Sequence edits in a minibinder designed against an EVE domain-containing protein

The target is an EVE domain-containing protein from Mycobacteriaceae.

Target sequence: MIKCNPRHTPVEPMVSAGHTAPRWCVADNYRTRLMRPGQRVLLWVTTRPDRGIWGVGRITGDVAVADGRHRVPVHIPLLPEPLTAAQLRTSPDLASLEVFRVPVQSNPSWVTVAEMTVIDALLPDSVQ

Starting binder sequence: SRRRLFRMIRDAIIVYVRGDDSLSEETKRRFIRALRRTTSIEELLAQLREFKRENPNGGFSDQVDPEDVIEFLERLAA

Predicted starting complex, target first:
Amino acid sequence: MIKCNPRHTPVEPMVSAGHTAPRWCVADNYRTRLMRPGQRVLLWVTTRPDRGIWGVGRITGDVAVADGRHRVPVHIPLLPEPLTAAQLRTSPDLASLEVFRVPVQSNPSWVTVAEMTVIDALLPDSVQ
Amino acid sequence: SRRRLFRMIRDAIIVYVRGDDSLSEETKRRFIRALRRTTSIEELLAQLREFKRENPNGGFSDQVDPEDVIEFLERLAA
Repeated sequence: MIKCNPRHTPVEPMVSAGHTAPRWCVADNYRTRLMRPGQRVLLWVTTRPDRGIWGVGRITGDVAVADGRHRVPVHIPLLPEPLTAAQLRTSPDLASLEVFRVPVQSNPSWVTVAEMTVIDALLPDSVQ
Repeated sequence: SRRRLFRMIRDAIIVYVRGDDSLSEETKRRFIRALRRTTSIEELLAQLREFKRENPNGGFSDQVDPEDVIEFLERLAA
């Protein structure tokens, strides 16, 4: 997951565009070094009232470093409606999502293959 | 363990405060000093609540929000 805090990154431009900004800051750690083009990626919005998964997309390139900042290129179309944190918490198979267990974790946050399978089952058929 | 989890959370918050360009250097030093003195999740929660009151629009980072961390610490303290 790539997390977005609306207190720092206004959400209105991505809502108007129907997709996220093309690059997101990630930490310099082992998780970032595992990121590869083509991997599934989720946009997580951190604040109420609509905290949850707002988008589903893919990593589009290798992580780049500029000015000491690591950024991952992505294409993440927004969902028609968010999968809210409240909805996700009702699924026992999603109760241990890292975004719930360790909210202090910087980008990126893990989603297991099993968890992604459950999330995919909650998505509309029109979402790839 | 609960103690290791506390240290991980506290140390992560310290990193975010250092990187928060909306805070003066004096505010950063004061808050980091207060965080380093905490020894429990309950104390850490009290310090985050104080920070939130003093900085209502402050938001740690573009990825991690203080309200999310406060809610998490509340669940751990219960």

All structures and binding effects described here are computed estimates and would need to be confirmed by experiment.

Trial 1 applies D62M/D68N to the starting binder, the first template, removing negative charges from a loop and helix 4. The template has no reliable placement on the target, so neither aspartate has assignable contacts. For this pair, predicted binding is about steady. The placement remains uncertain, and the edits are dropped.

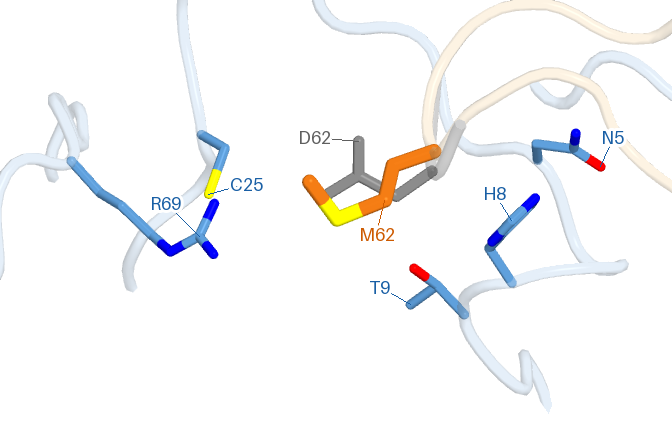
D62M is shown with target Asn5, His8, Cys25 and Arg69, with the old side chain gray, the new one orange and target residues blue. These views use one predicted model apiece and draw its polar contacts as dashes; the text counts only contacts that most of the models share.

Trial 2, V64L/E67Y, enlarges a loop valine and puts an aromatic ring in place of a helix 4 glutamate, both without known partners. Under these edits, the interface is expected to weaken. No dependable bound structure emerges to explain why, and the template stands.

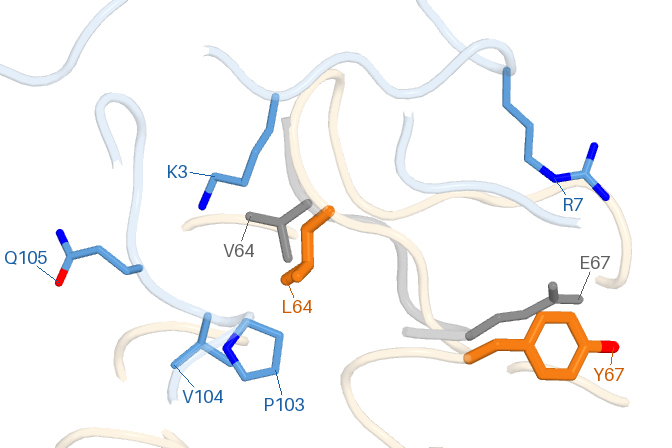
V64L/E67Y is shown with target Lys3, Arg7, Pro103, Val104 and Gln105.

Trial 3, Q63L/F72M, changes the binder's loop Gln63 and helix 4 Phe72, whose contacts are likewise unresolved. Following these edits, the modelled complex is less stable. Its geometry is too uncertain to suggest a cause, and neither edit is kept.

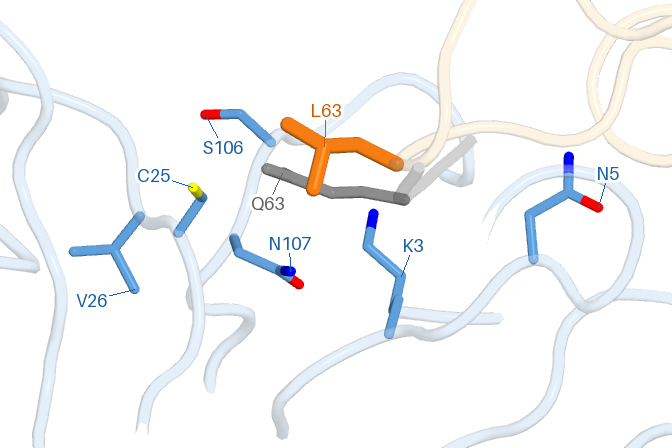
Q63L is shown with target Lys3, Asn5, Cys25 and Asn107.

Trial 4, D68E, lengthens a helix 4 aspartate with no defined partners by one methylene group. For D68E, predicted binding is higher, and this design becomes the template. The binder now has a defined placement, in which Glu68 hydrogen-bonds to target Trp44 and lies against target Arg51 and Pro103. The extra length probably lets the carboxylate reach a site that aspartate cannot.

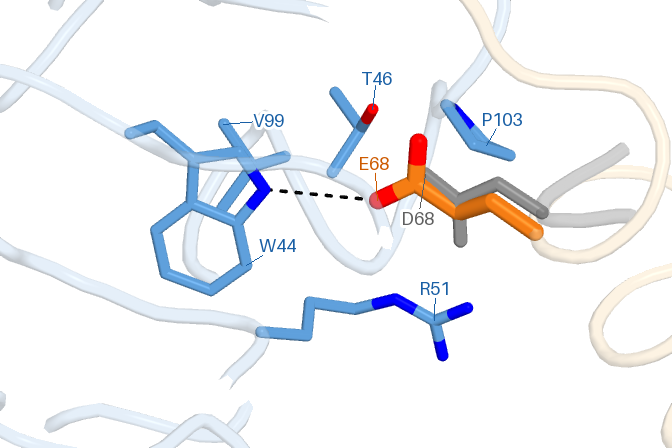
D68E is shown with target Trp44, Thr46, Arg51 and Pro103.

Trial 5 makes D62E/Q63D in the loop. Binder Asp62 shares a backbone hydrogen bond with target Asn5, while Gln63 rests on target Asn107 and bonds to its backbone. Under these edits, the interface is predicted to strengthen, and both are kept. The earlier contacts persist, Glu62 adds contact with target Cys25, and Asp63 meets target Lys3 and Ser106, bonding to the lysine through its own backbone. An acid plausibly suits that lysine, although the two edits are not separated here.

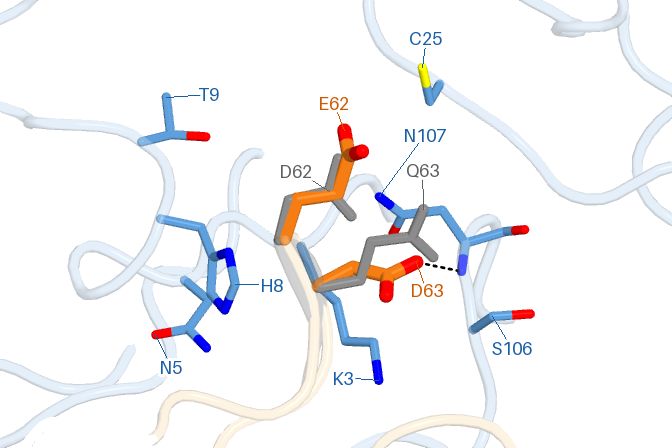
D62E/Q63D is shown with target Lys3, Asn5, Cys25, Ser106 and Asn107.

Trial 6 is F60I/R75M. The binder's loop Phe60 grazes target His8, and its helix 4 Arg75 lies near the similarly charged target Arg89. Following these edits, the computed complex is far less stable, and they are discarded. The binder can no longer be placed reliably, a loss that those sparse contacts do not explain.

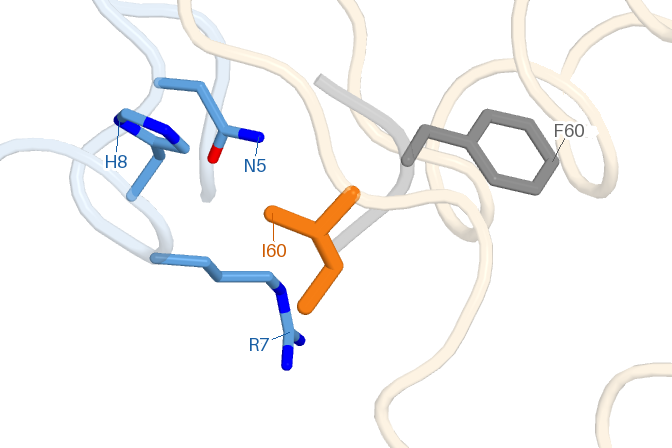
F60I is shown with target Asn5, Arg7 and His8.

Trial 7, L5Q/P66A, alters residues in helices 1 and 4 that have no lasting contact with the target. For this pair, computed binding is higher, and both edits join the template. Neither new residue engages the target consistently, so the benefit may be indirect, perhaps through a more polar surface or a less constrained helix 4.

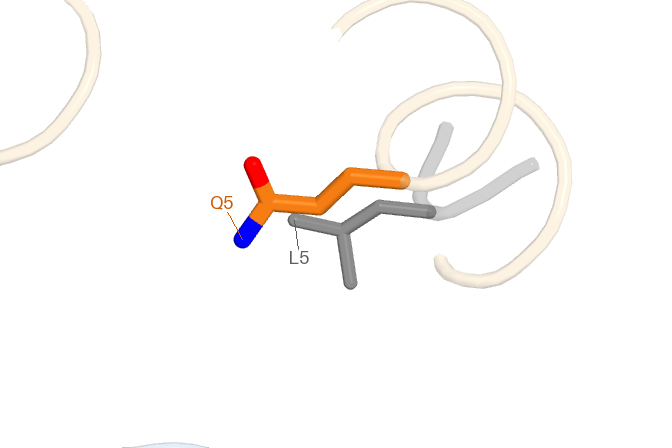
L5Q is shown, with no target residue near enough to draw.

Trial 8 makes I9Y/Y16H in helix 1. Both original residues lie against target Val104, and Tyr16 also hydrogen-bonds to its backbone. Under these edits, the modelled interface becomes weaker, so the template stands. Binder His16 retains the bond, but neither residue keeps the packing, and Tyr9 only brushes target Arg101. Poorer coverage of the nonpolar valine may be responsible.

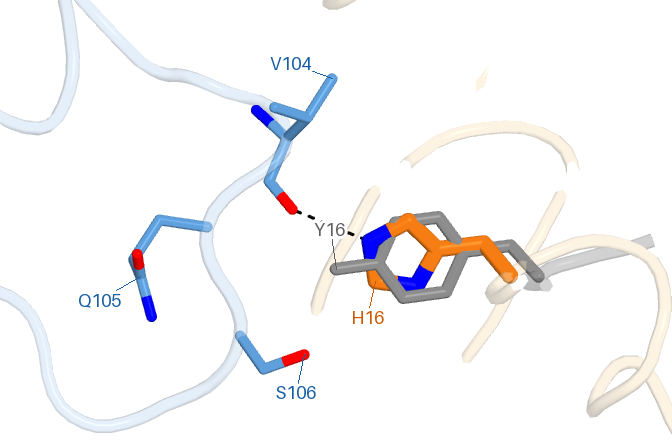
Y16H is shown with target Val104, Gln105 and Ser106.

Trial 9 makes G59S/D63Y in the loop. Binder Gly59 and Asp63 bond through their backbones to target His8 and Lys3, respectively, and Asp63 also bonds to the backbone of target Asn107. Following these edits, the complex is predicted to be less stable, and neither is kept. Ser59 bonds to target Asn5 instead, while Tyr63 adds contact with target Cys25 but loses the hydrogen bonds. Binder Glu68 also loses its bond to target Trp44 and a salt bridge to target Arg51, suggesting that the bulkier loop shifts helix 4.

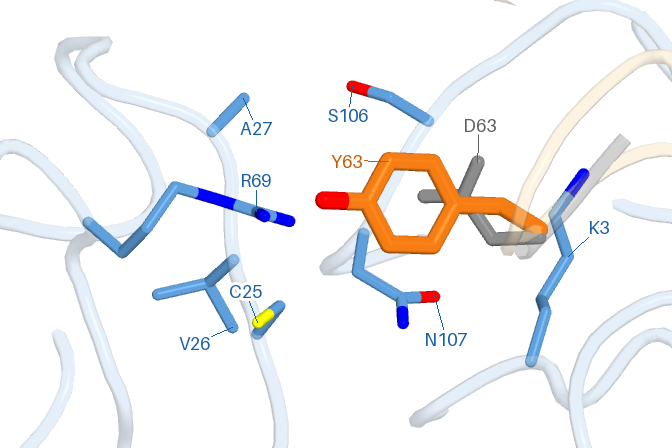
D63Y is shown with target Lys3, Cys25, Ser106 and Asn107.

Trial 10 is I13T/F72H. Binder Ile13 in helix 1 has no regular target partner, whereas Phe72 in helix 4 sits against target Arg101 and Pro103. For this pair, expected binding is higher, and both are carried forward. His72 preserves the packing and adds hydrogen bonds to the backbone of target Phe100 and Arg101. Binder Met8 and Val69 also gain contact with target Val102 and Pro103, respectively. A polar ring seems to suit this stretch of backbone, though I13T may contribute.

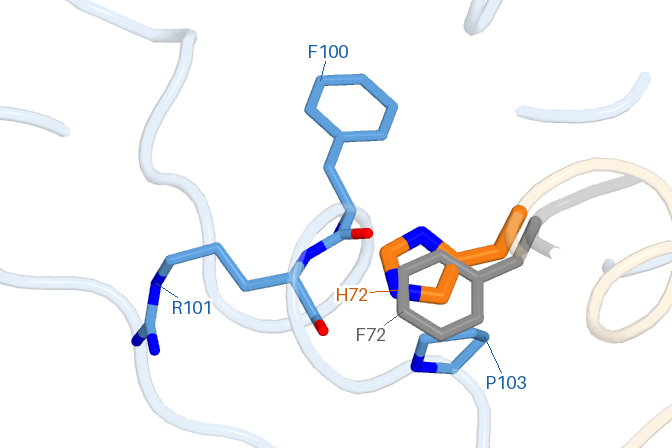
F72H is shown with target Phe100, Arg101 and Pro103.

Trial 11, R75K, changes the helix 4 arginine that now rests against target Arg89 despite their like charges. Under R75K, the interface is expected to weaken, and arginine stays. Lysine remains near the positive charge without the packing, perhaps because it lacks arginine's flat, stackable guanidinium group. Binder Gly59 gains a bond to target His8, but Glu68 loses its bond to target Trp44.

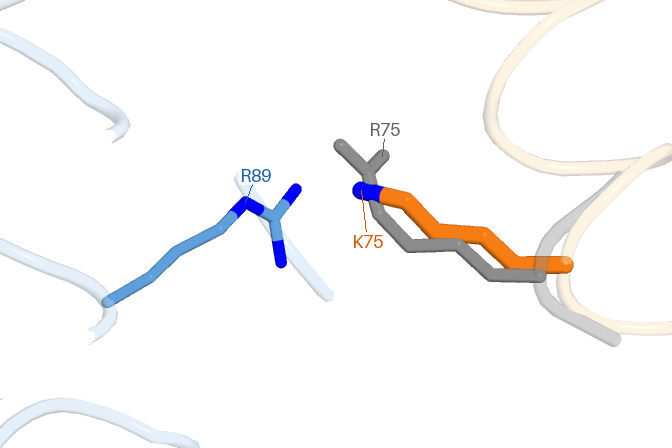
R75K is shown with target Arg89.

Trial 12 makes M8F/A12K in helix 1, where Met8 touches target Val102 and Ala12 touches target Val104. Following these edits, the modelled complex is about equally stable, and the template is unchanged. Binder Phe8 spans both valines and Lys12 keeps the alanine's contact, but binder Ile9 and Val69 lose contact with target Val104 and Pro103, respectively. The gains and losses may cancel.

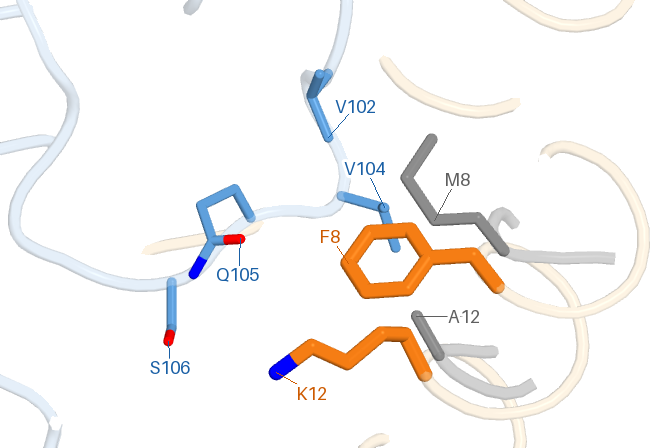
M8F/A12K is shown with target Val102, Val104, Gln105 and Ser106.

Trial 13 makes E68L/E71M in helix 4. Binder Glu68 bonds to target Trp44 and forms a salt bridge with target Arg51, while Glu71 pairs with target Arg48 and Arg51. For these edits, predicted binding is far lower, and both are rejected. No reliable bound arrangement remains, probably because nonpolar side chains cannot complement the arginines.

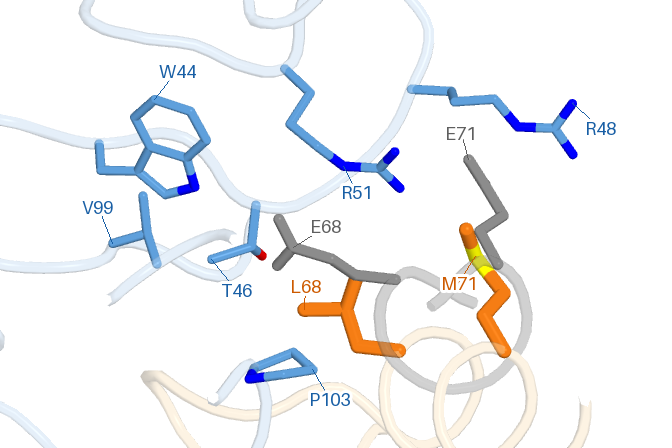
E68L/E71M is shown with target Trp44, Arg48, Arg51 and Pro103.

Trial 14, S61P/E68M, replaces the same Glu68 along with loop Ser61, whose backbone bonds to target Asn5. Under these edits, the computed interface becomes weaker, and neither is kept. Met68 lies against target Trp44, Arg51, Val99 and Phe100 without the polar bonds. Pro61 makes no lasting contact, binder Glu62 loses a salt bridge to target Arg69, and Asp63 loses its bond to target Lys3. Nonpolar contact apparently cannot offset these losses, which may stem from either edit.

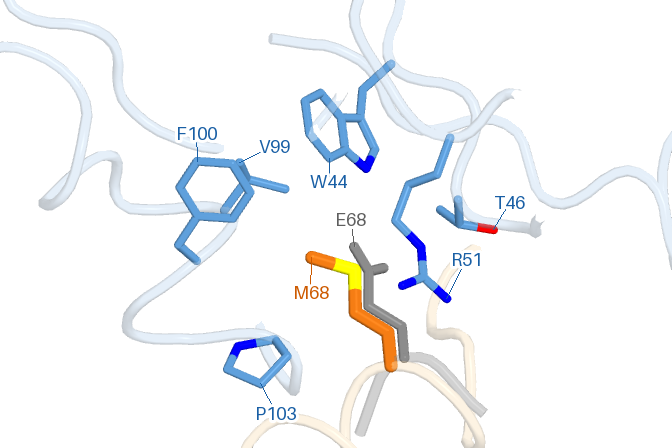
E68M is shown with target Trp44, Arg51, Val99 and Phe100.

Trial 15, I9T, puts a smaller, polar residue where helix 1 Ile9 meets target Val104. Following I9T, the complex is predicted to be more stable, and the edit is adopted. Thr9 only skims the valine, but binder Gln5 gains a hydrogen bond to the backbone of target Arg101, and the Gly59 backbone bonds to target His8. The smaller side chain may let the binder settle more favorably.

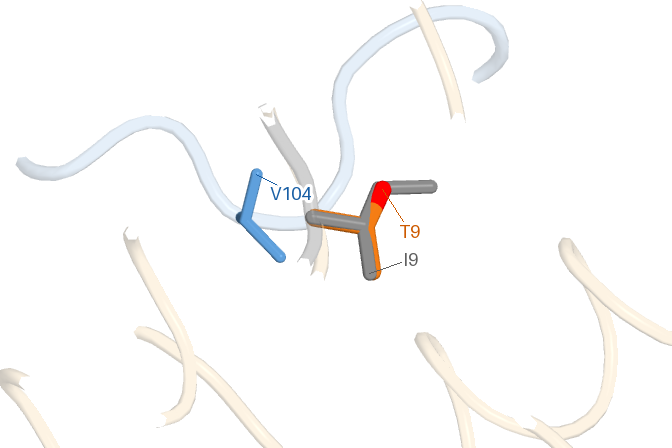
I9T is shown with target Val104.

Trial 16, R75E, reverses the charge of the helix 4 residue lying against target Arg89. For R75E, modelled binding is lower, and arginine is retained. Despite its complementary charge, Glu75 scarcely reaches the target arginine. As with lysine, lost packing appears to matter more than charge.

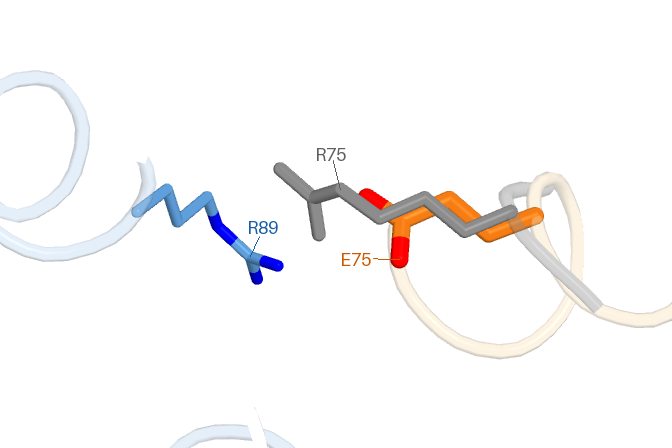
R75E is shown with target Arg89.

Trial 17, D63Q, restores the original glutamine where loop Asp63 contacts target Lys3, Ser106 and Asn107. Under D63Q, the interface is predicted to weaken, and aspartate stays. Gln63 bonds to the backbone of target Cys25 and Asn107 but leaves target Lys3 and Ser106. This single edit supports the inference that a short acid fits beside the lysine.

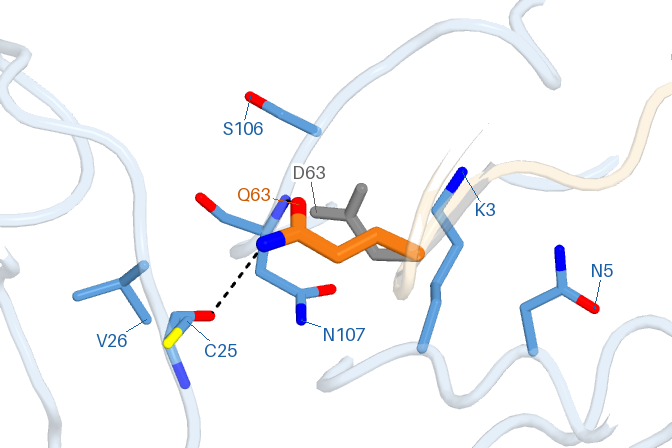
D63Q is shown with target Lys3, Cys25, Ser106 and Asn107.

The best design overall is that of trial 15, carrying L5Q/I9T/I13T/D62E/Q63D/P66A/D68E/F72H. It is predicted to bind far better than the starting binder, with a confidently modelled interface.

Final binder sequence: SRRRQFRMTRDATIVYVRGDDSLSEETKRRFIRALRRTTSIEELLAQLREFKRENPNGGFSEDVDAEEVIEHLERLAA

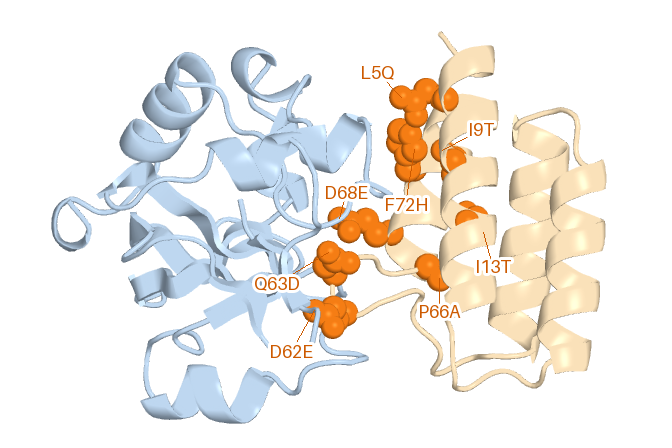
The final complex is shown with the target pale blue, the binder pale orange and side chains that differ from the start as orange spheres.

The predictions favor an acidic helix 4, with glutamate at binder position 68 to reach target Trp44 and Arg51, and at 71 to pair with target Arg48 and Arg51. In the loop they favor aspartate at 63 beside target Lys3 and a backbone able to hydrogen-bond with target Asn5. Binder Glu62 pairs with target Arg69, and binder Asp65 and Glu67 pair with target Arg7.

The target's nonpolar stretch from Val102 to Val104 is covered by binder Met8, Ala12, Tyr16 and Val69, while binder His72 offers a ring that both packs and hydrogen-bonds. Threonine is preferred to isoleucine at binder position 9, and arginine to lysine or glutamate at 75. Although the evidence comes from paired edits, the predictions argue against nonpolar replacements for binder Glu68 and Glu71, and against bulky or rigid loop residues that cost hydrogen bonds.